The target is an anti-sigma factor antagonist from Longispora.

Target sequence: MAQWGIDETGLTIGFDDRDGCRVLTLTGVMDLAMLGAQERELIGLASGAPGRATVIDLSGVQFCDSTGLGVLVRAAKSLWELGGSLCLAAAQPWVQKIIVTSGMHLAIPLHPTPESARAAAIAAVARLDADETPTG

Starting binder: SSEVFRRLRRELGGSRTFRRNEAIIRRVVRRFAGRDPEELFERLALSIDVWIAAGEDDPAFFEGRLERNAA

The predicted pose of the binder on its target:
């Protein structure tokens, strides 16, 4: 727990790679303070996923506003440009409420668990790769 | 209705996202004018605010998504 306590912005980002999917675990607050270094870190880690399939686990996120959601959209767009995918997982009830109220879940799927999000992200990359094949 | 749209323009109209997509936003507000105006405003404002924060201003990205969120 020692390294997450840097707390300069109130958000900590960890990750774990499993079967070609990177699961990013976010803990803390997603607001205006994450713009800059933490946004760059998040997008850099998401873009480095070995199988281009990324899940953001929101179970540790206690607060998220439109700026925080905007960072998630930018991360998704960066991944889409690379032929990758992004799914969200395990949002706490009121964070889930703002994701749904904003309509963001219509573009970036939200799943109840990291496991279901991982399966969906992997399947999305497989579909993209199949579409790149010249004859199908 | 027109009050929801005027409120959205007042609060978000300074952004390129809003300006490029004003016709789509107006159409969605008009289509859902029978909804509770505070709820409609909340949903649309948050959606547009997220797109502003993301730097998204492409009408093709907006096409249909704002409308589905308002439904």
């Amino acid at each position: 727990m020692a390294q997450w306590g840097i707390d300069e912005t109130g958000l900590t980002i960890g990750f774990d790679d499993r079967d070609g999917c990177r699961v990013l675990t976010l803990t803390g607050v997603m607001d205006l303070a994450m713009l800059g270094a933490q946004e760059r870190e998040l997008i850099g880690l998401a873009s480095g996923a070995p199988g281009r399939a990324t899940v953001i686990d929101l179970s540790g996120v206690q607060f998220c506003d439109s700026t925080g959601l905007g960072v998630l959209v930018r991360a998704a767009k960066s991944l889409w440009e690379l032929g990758g995918s992004l799914c969200l997982a395990a949002a706490q009830p009121w964070v889930q409420k703002i994701i749904v109220t904003s309509g963001m879940h219509l573009a970036i799927p939200l799943h109840p668990t990291p496991e279901s999000a991982r399966a969906a992200a992997i399947a999305a990359v497989a579909r993209l790769d199949a579409d790149e094949t010249p004859t199908g | 209705s027109s009050e929801v749209f005027r409120r959205l323009r007042r609060e978000l109209g300074g952004s390129r996202t809003f300006r490029r997509n004003e016709a789509i936003i107006r159409r969605v507000v008009r289509r859902f004018a029978g909804r509770d105006p505070e709820e409609l405003f909340e949903r649309l404002a948050l959606s547009i605010d997220v797109w502003i924060a993301a730097g998204e201003d492409d009408p093709a990205f907006f096409e249909g998504r704002l409308e589905r969120n308002a439904a």

Every structure and outcome here is a prediction, with no measured affinity behind it.

The first variant combined D49E and G55D, and the modelled interaction got stronger. In the binder's third helix, D49 had hydrogen-bonded to the target's S66 and rested against it, whereas the longer E49 only grazed that serine. Position 55, in the loop after this helix, skimmed the target's R74 as either glycine or aspartate. An acid near an arginine could be electrostatically helpful, but no salt bridge appeared. The contacts did not explain the gain, and neither edit could be credited alone. Both were carried forward into the baseline, the best design so far.

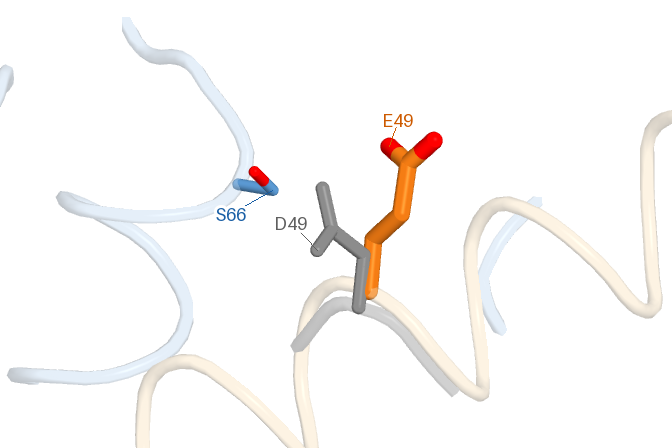
D49E beside the target's S66, with the old side chain gray, the new one orange and target residues blue. Only one of the repeated predictions is pictured each time, with dashes for its possible hydrogen bonds; the text goes by what most predictions agree on, which may be fewer bonds.

Next came S47A, which weakened the predicted interaction sharply. The binder's S47, also in the third helix, had made a hydrogen bond to the backbone of the target's S102. Alanine lacks the hydroxyl, and the variant could not be placed reliably on the target. This particular baseline may have depended on that bond to hold its position.

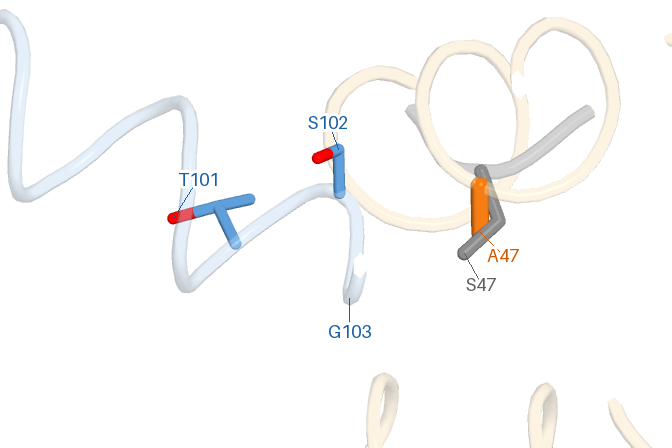
S47A near the target's T101, S102 and G103.

With L46M, E49P and A53G together, the modelled interaction became much weaker. The binder's L46 had nestled against the target's I98, T101 and S102, E49 had brushed S66, and A53 had a backbone hydrogen bond to the target's R74. No dependable binding position remained. Proline interrupts a helix's hydrogen bonding and glycine makes it floppier, so the third helix may have suffered, though the methionine could also have contributed.

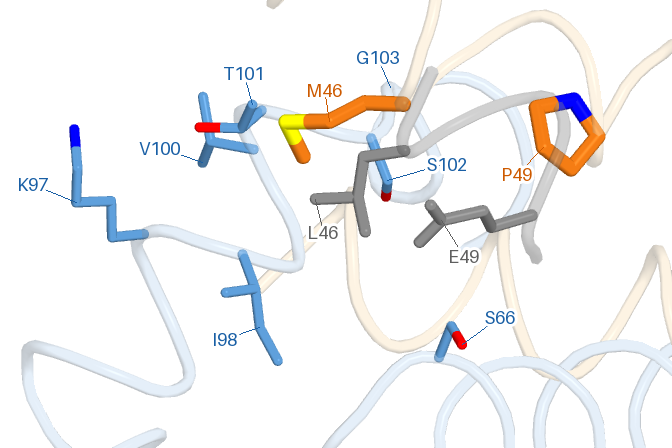
L46M and E49P laid onto the earlier pose, near the target's S66, I98, T101 and S102.

A variant carrying L46F, S47H and E56R also fell far below the baseline in predicted strength, with no clear docking arrangement. Two rings replaced the leucine and serine that had met the target around S102, possibly crowding that patch. In the binder's loop, E56 had formed a salt bridge with the target's K77, and arginine would set one positive charge against another. Any of the three edits could have done the damage.

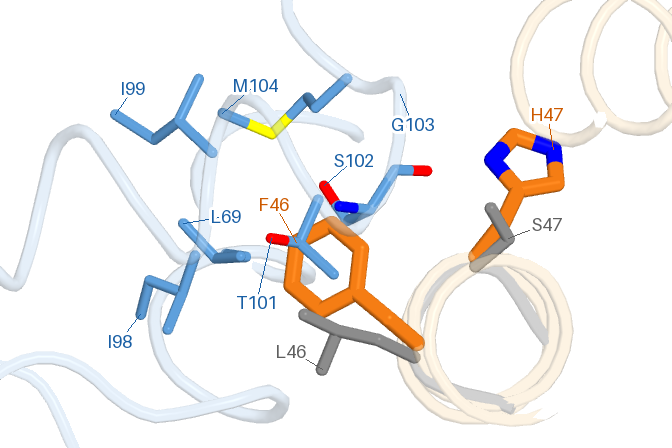
L46F and S47H laid onto the earlier pose, near the target's I98, T101, S102 and M104.

Pairing S47L with D55Q made the modelled interaction far weaker and left the binder's placement uncertain. Leucine could not supply the serine's hydrogen bond to the target's S102, and it needed more room next to that backbone. Glutamine removed the negative charge that had lain at the fringe of the target's R74. Since S47A alone had been costly in the same baseline, position 47 was the likelier cause.

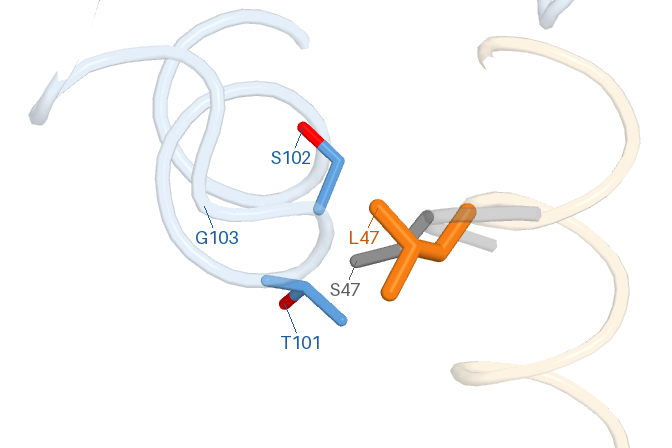
S47L beside the target's T101, S102 and G103.

The single edit E56V weakened the predicted interaction. Valine still lay against the target's K77, but the salt bridge was gone. A small hydrocarbon side chain can touch a lysine's stem without doing anything for its charged tip, which suggested that the charge pairing was worth more here than simple contact.

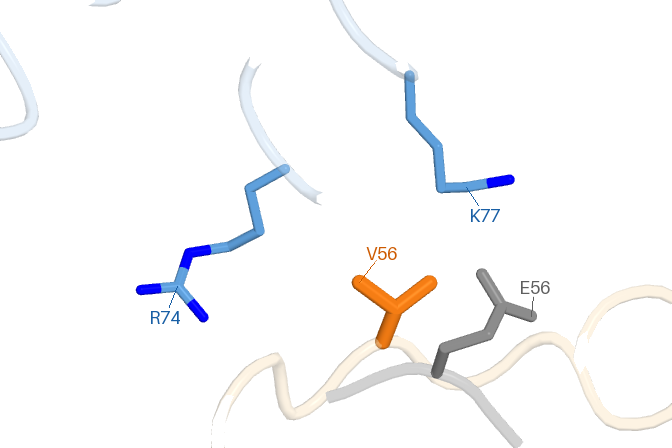
E56V with the target's R74 and K77.

R43P, A54Q and E56Q came next, and the modelled interaction lost a great deal of strength. The binder's R43 had only lightly touched the target's V100, T101 and S102, but proline there risked distorting the third helix. A54 had fitted against the target's G70 and V73, a close approach that may leave little space for glutamine. E56Q also neutralized the partner of the target's K77. With no trustworthy pose, these effects could not be separated.

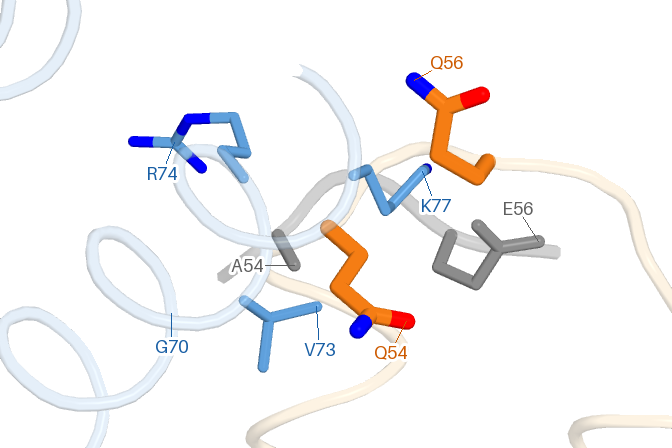
A54Q and E56Q laid onto the earlier pose, near the target's G70, V73, R74 and K77.

After E42S and A53I, the computed interaction was much weaker, and the complex had no well-defined arrangement. The binder's E42 had made only a glancing contact with the target's T101. A53 had bonded to the target's R74 through its backbone, which isoleucine could do in principle. The bulky, branched side chain may have kept the helix from coming close enough, although the serine was not tested separately.

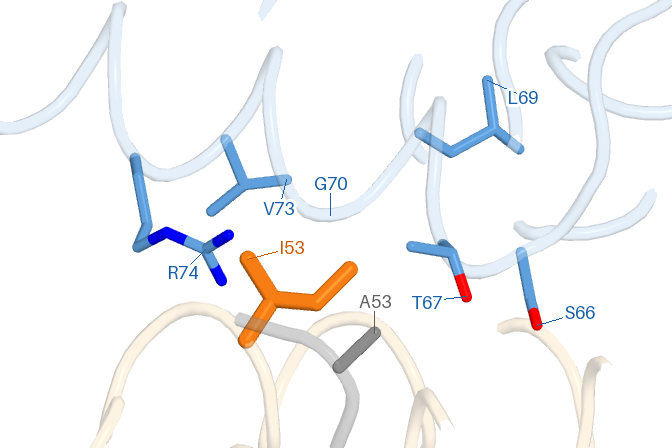
A53I laid onto the earlier pose, near the target's S66, G70, V73 and R74.

L46V on its own gave a weaker modelled interaction. Leucine had reached the target's I98, T101 and S102, while the valine variant found no convincing position. Valine is just as nonpolar in character, but it is shorter and branches next to the backbone, so it probably filled this patch less well.

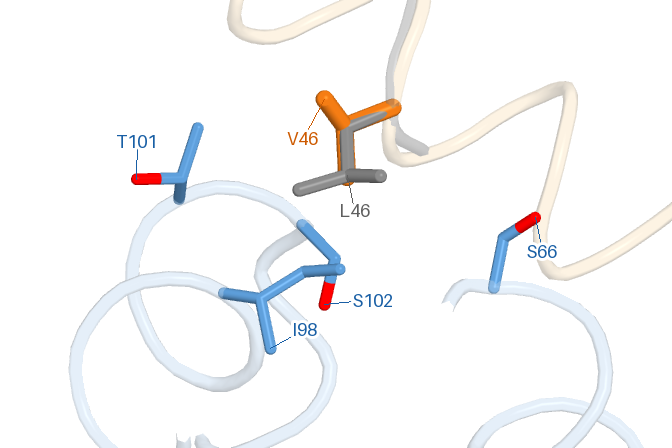
L46V among the target's S66, I98, T101 and S102.

The predicted interaction dropped steeply with R43Y, S47I and E49D, and the binder's location became unclear. Tyrosine replaced a marginal contact with the target's V100 to S102. Isoleucine removed the serine's hydrogen bond and added bulk beside the target's S102. Aspartate at 49 merely restored the starting residue near the target's S66. The result fitted the earlier losses at position 47 without isolating that edit.

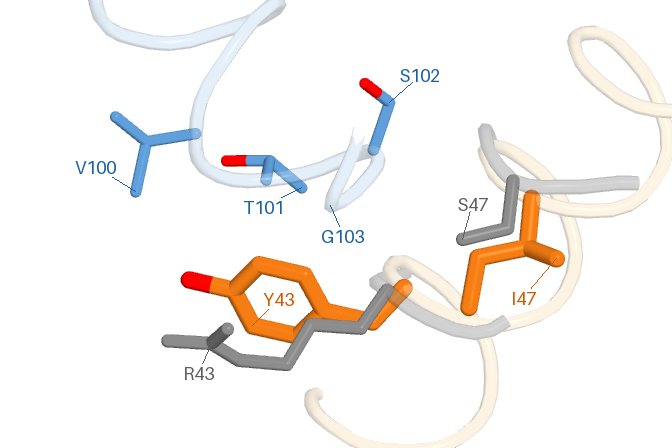
R43Y and S47I laid onto the earlier pose, near the target's V100 through G103.

Another single edit, L46I, left the modelled interaction weaker than the baseline's. The leucine's contacts with the target's I98, T101 and S102 gave way to an uncertain pose. Isoleucine matches leucine in size but branches early, like valine. Together the two results suggested that shape mattered at this position, beyond hydrophobicity.

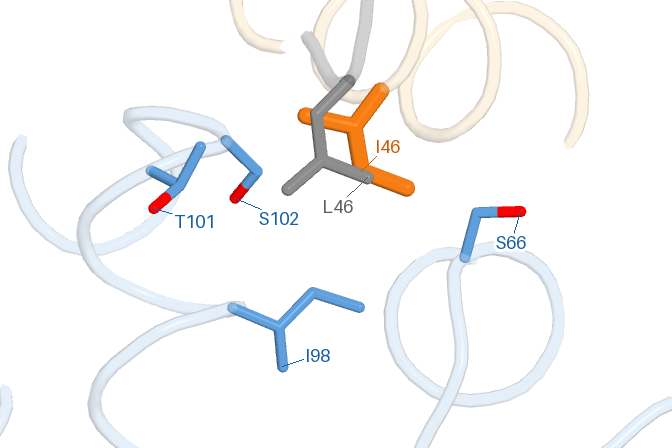
L46I with the target's S66, I98, T101 and S102.

Combining E42K, V50R and E56D greatly weakened the predicted interaction, and no reliable complex emerged. The binder's V50 had sat against the target's S66 and L69, where a long, charged arginine would probably be hard to accommodate. E42K reversed a charge at the edge of the target's T101, and E56D shortened the acid that reached K77. V50R was a plausible culprit, but not a demonstrated one.

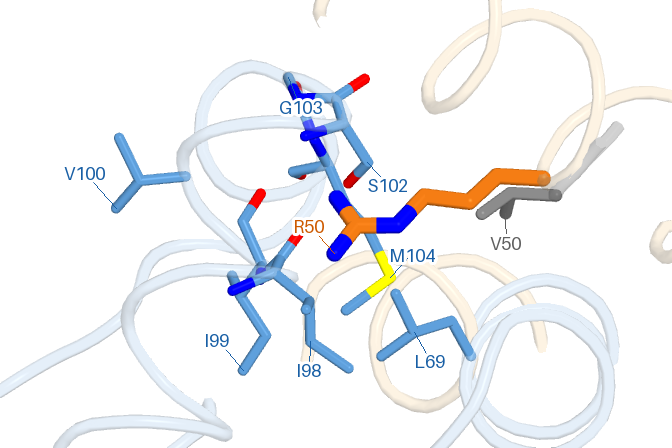
V50R laid onto the earlier pose, near the target's L69, I98, S102 and M104.

With N21F, S47A and R65W, the modelled interaction got much stronger. In the binder's fourth helix, R65 had rested on the target's A107. Tryptophan spread across V73, G103, M104 and A107 and also hydrogen-bonded to the backbone of S102. Its broad ring suits such a largely nonpolar surface, and its ring NH can donate a hydrogen bond. A47 now only grazed the target's S102, while position 21, in the second helix, had no lasting target contact before or after.

Elsewhere, the binder's A54 gained a backbone hydrogen bond to the target's R74, and the binder's R68 came off the target's L106. The salt bridge to the target's K77 passed from E56, which still touched the lysine, to D58. Since S47A alone had been so damaging, its effect evidently depended on context. W65 may have compensated by taking over the bond to S102, though a contribution from F21 could not be excluded. All three edits entered the baseline.

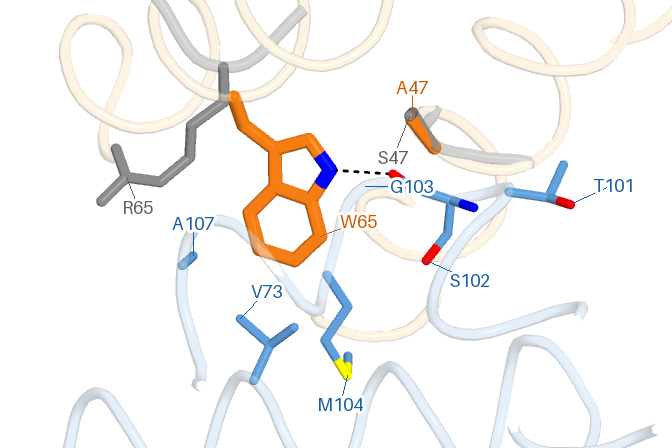
R65W and S47A with the target's V73, S102, G103, M104 and A107.

Against this baseline, E42Q, R68E and N69Q made the predicted interaction far weaker, leaving no credible pose. The binder's E42 had been peripheral to the target's T101, and R68 to its L106 and A107. N69, in the fourth helix, had done more, hydrogen-bonding to the backbone of the target's T101 and S102 and lying against G103. Glutamine's extra carbon may have put the amide out of register, although the two charge changes could also have mattered.

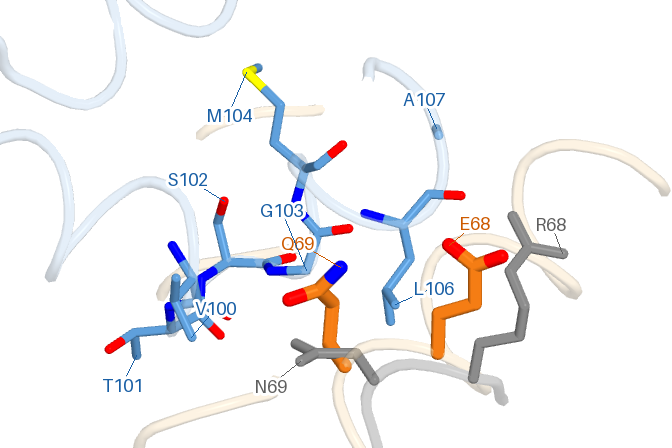
N69Q and R68E laid onto the earlier pose, near the target's T101, S102, G103, L106 and A107.

W51L strengthened the modelled interaction. This third-helix tryptophan had touched the target's V73 in the starting design, but it had no steady contact in the current baseline, and neither did leucine. The changes appeared elsewhere. The binder's F61 moved from the target's A107 onto V73 and K77, and E56 took back the K77 salt bridge from D58. The smaller side chain may have let its neighbours settle into a better fit. L51 was kept in the baseline.

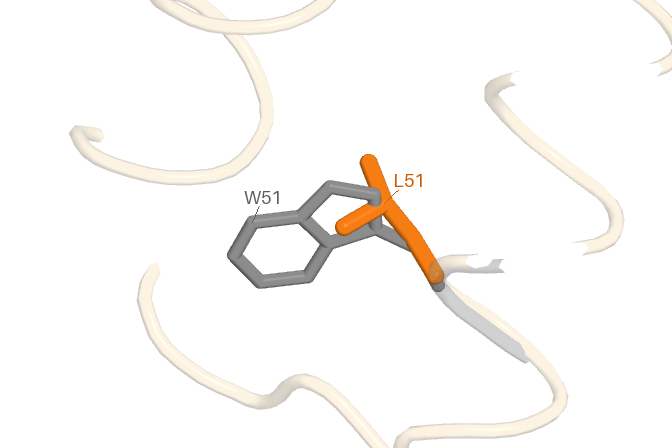
W51L, with no target residue close enough to be drawn.

The variant with A54D, E56Q and W65V had a much weaker computed interaction and could not be positioned with confidence. Aspartate put a charge where alanine had fitted against the target's G70 and V73, and glutamine gave up the salt bridge to K77. Valine could neither cover the tryptophan's patch from V73 to A107 nor replace its hydrogen bond to S102. Three contact sites were altered at once, so the blame could not be divided.

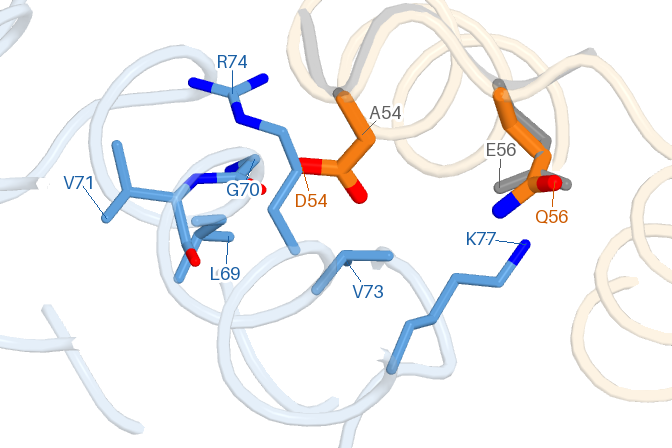
A54D and E56Q laid onto the earlier pose, near the target's G70, V73, R74 and K77.

A47E alone cost the modelled interaction much of its strength. Alanine had just brushed the target's S102, and with glutamate the binding position was unresolved. A larger, negative side chain probably fitted poorly near backbone carbonyls, where it would also have to shed water. Alanine's slight contact had apparently not meant that there was room to spare.

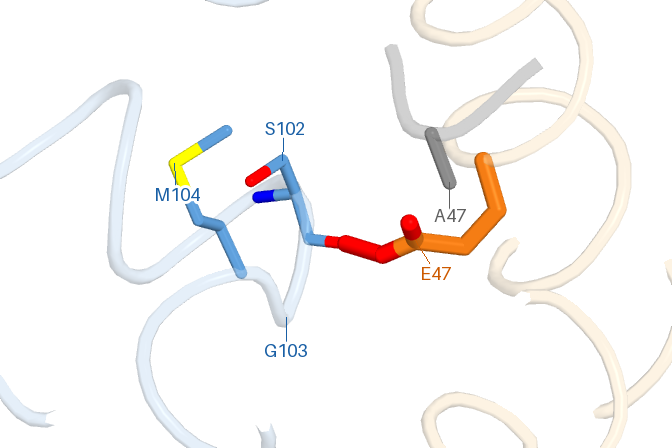
A47E next to the target's S102, G103 and M104.

E56I with N69H weakened the predicted interaction. Like valine earlier, isoleucine touched the target's K77 without pairing with its charge. N69 had hydrogen-bonded to the backbone of the target's T101, S102 and G103. Histidine lay against all three but kept only the bonds to T101 and G103, and the binder's A53 also lost its backbone bond to the target's R74. Added surface contact seemingly did not repay the lost polar interactions, though the histidine's own share was unknown.

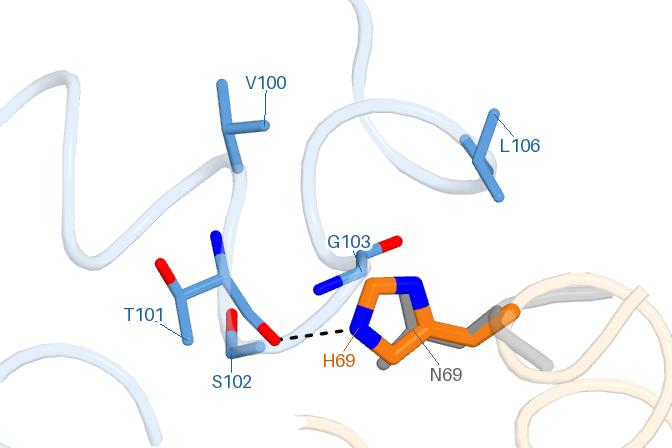
N69H with the target's T101, S102, G103 and L106.

The best design overall was therefore the baseline reached with W51L, carrying N21F, S47A, D49E, W51L, G55D and R65W. Its modelled interaction was far stronger than the starting binder's, and its interface was predicted with confidence.

Final binder: SSEVFRRLRRELGGSRTFRRFEAIIRRVVRRFAGRDPEELFERLALAIEVLIAADEDDPAFFEGWLERNAA

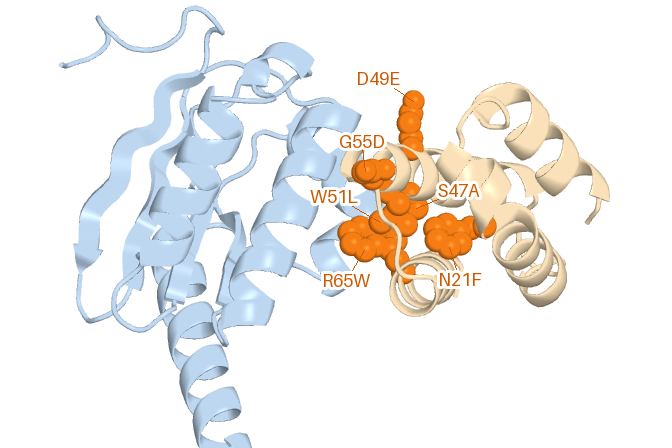
The whole final complex, with the target pale blue, the binder pale orange and side chains that differ from the start as orange spheres.

For this target, the predictions favored close nonpolar contacts from the binder's third and fourth helices. Leucine at 46 suited the target's I98, T101 and S102 better than valine or isoleucine did. The best design also placed V50 against the target's S66 and L69, tryptophan at 65 across V73, G103, M104 and A107, and F61 against V73, K77 and W80. Alanines at 53 and 54 accompanied backbone bonds to the target's R74, while E42 and E49 rested on its T101 and S66.

The predictions also favored polar partners for the target's backbone from T101 to G103, supplied by the binder's N69 and W65, and glutamate at 56 to pair with the target's K77. Position 47 did best when small, with alanine tolerated only once W65 and F21 were present, and leucine was preferred to tryptophan at 51. They argued against glutamate at 47 and against losing the charge at 56. Less certainly, because these came in combined edits, they disfavored proline within the third helix, bulky or charged replacements at 47, 50, 53 and 54, and larger side chains at 69.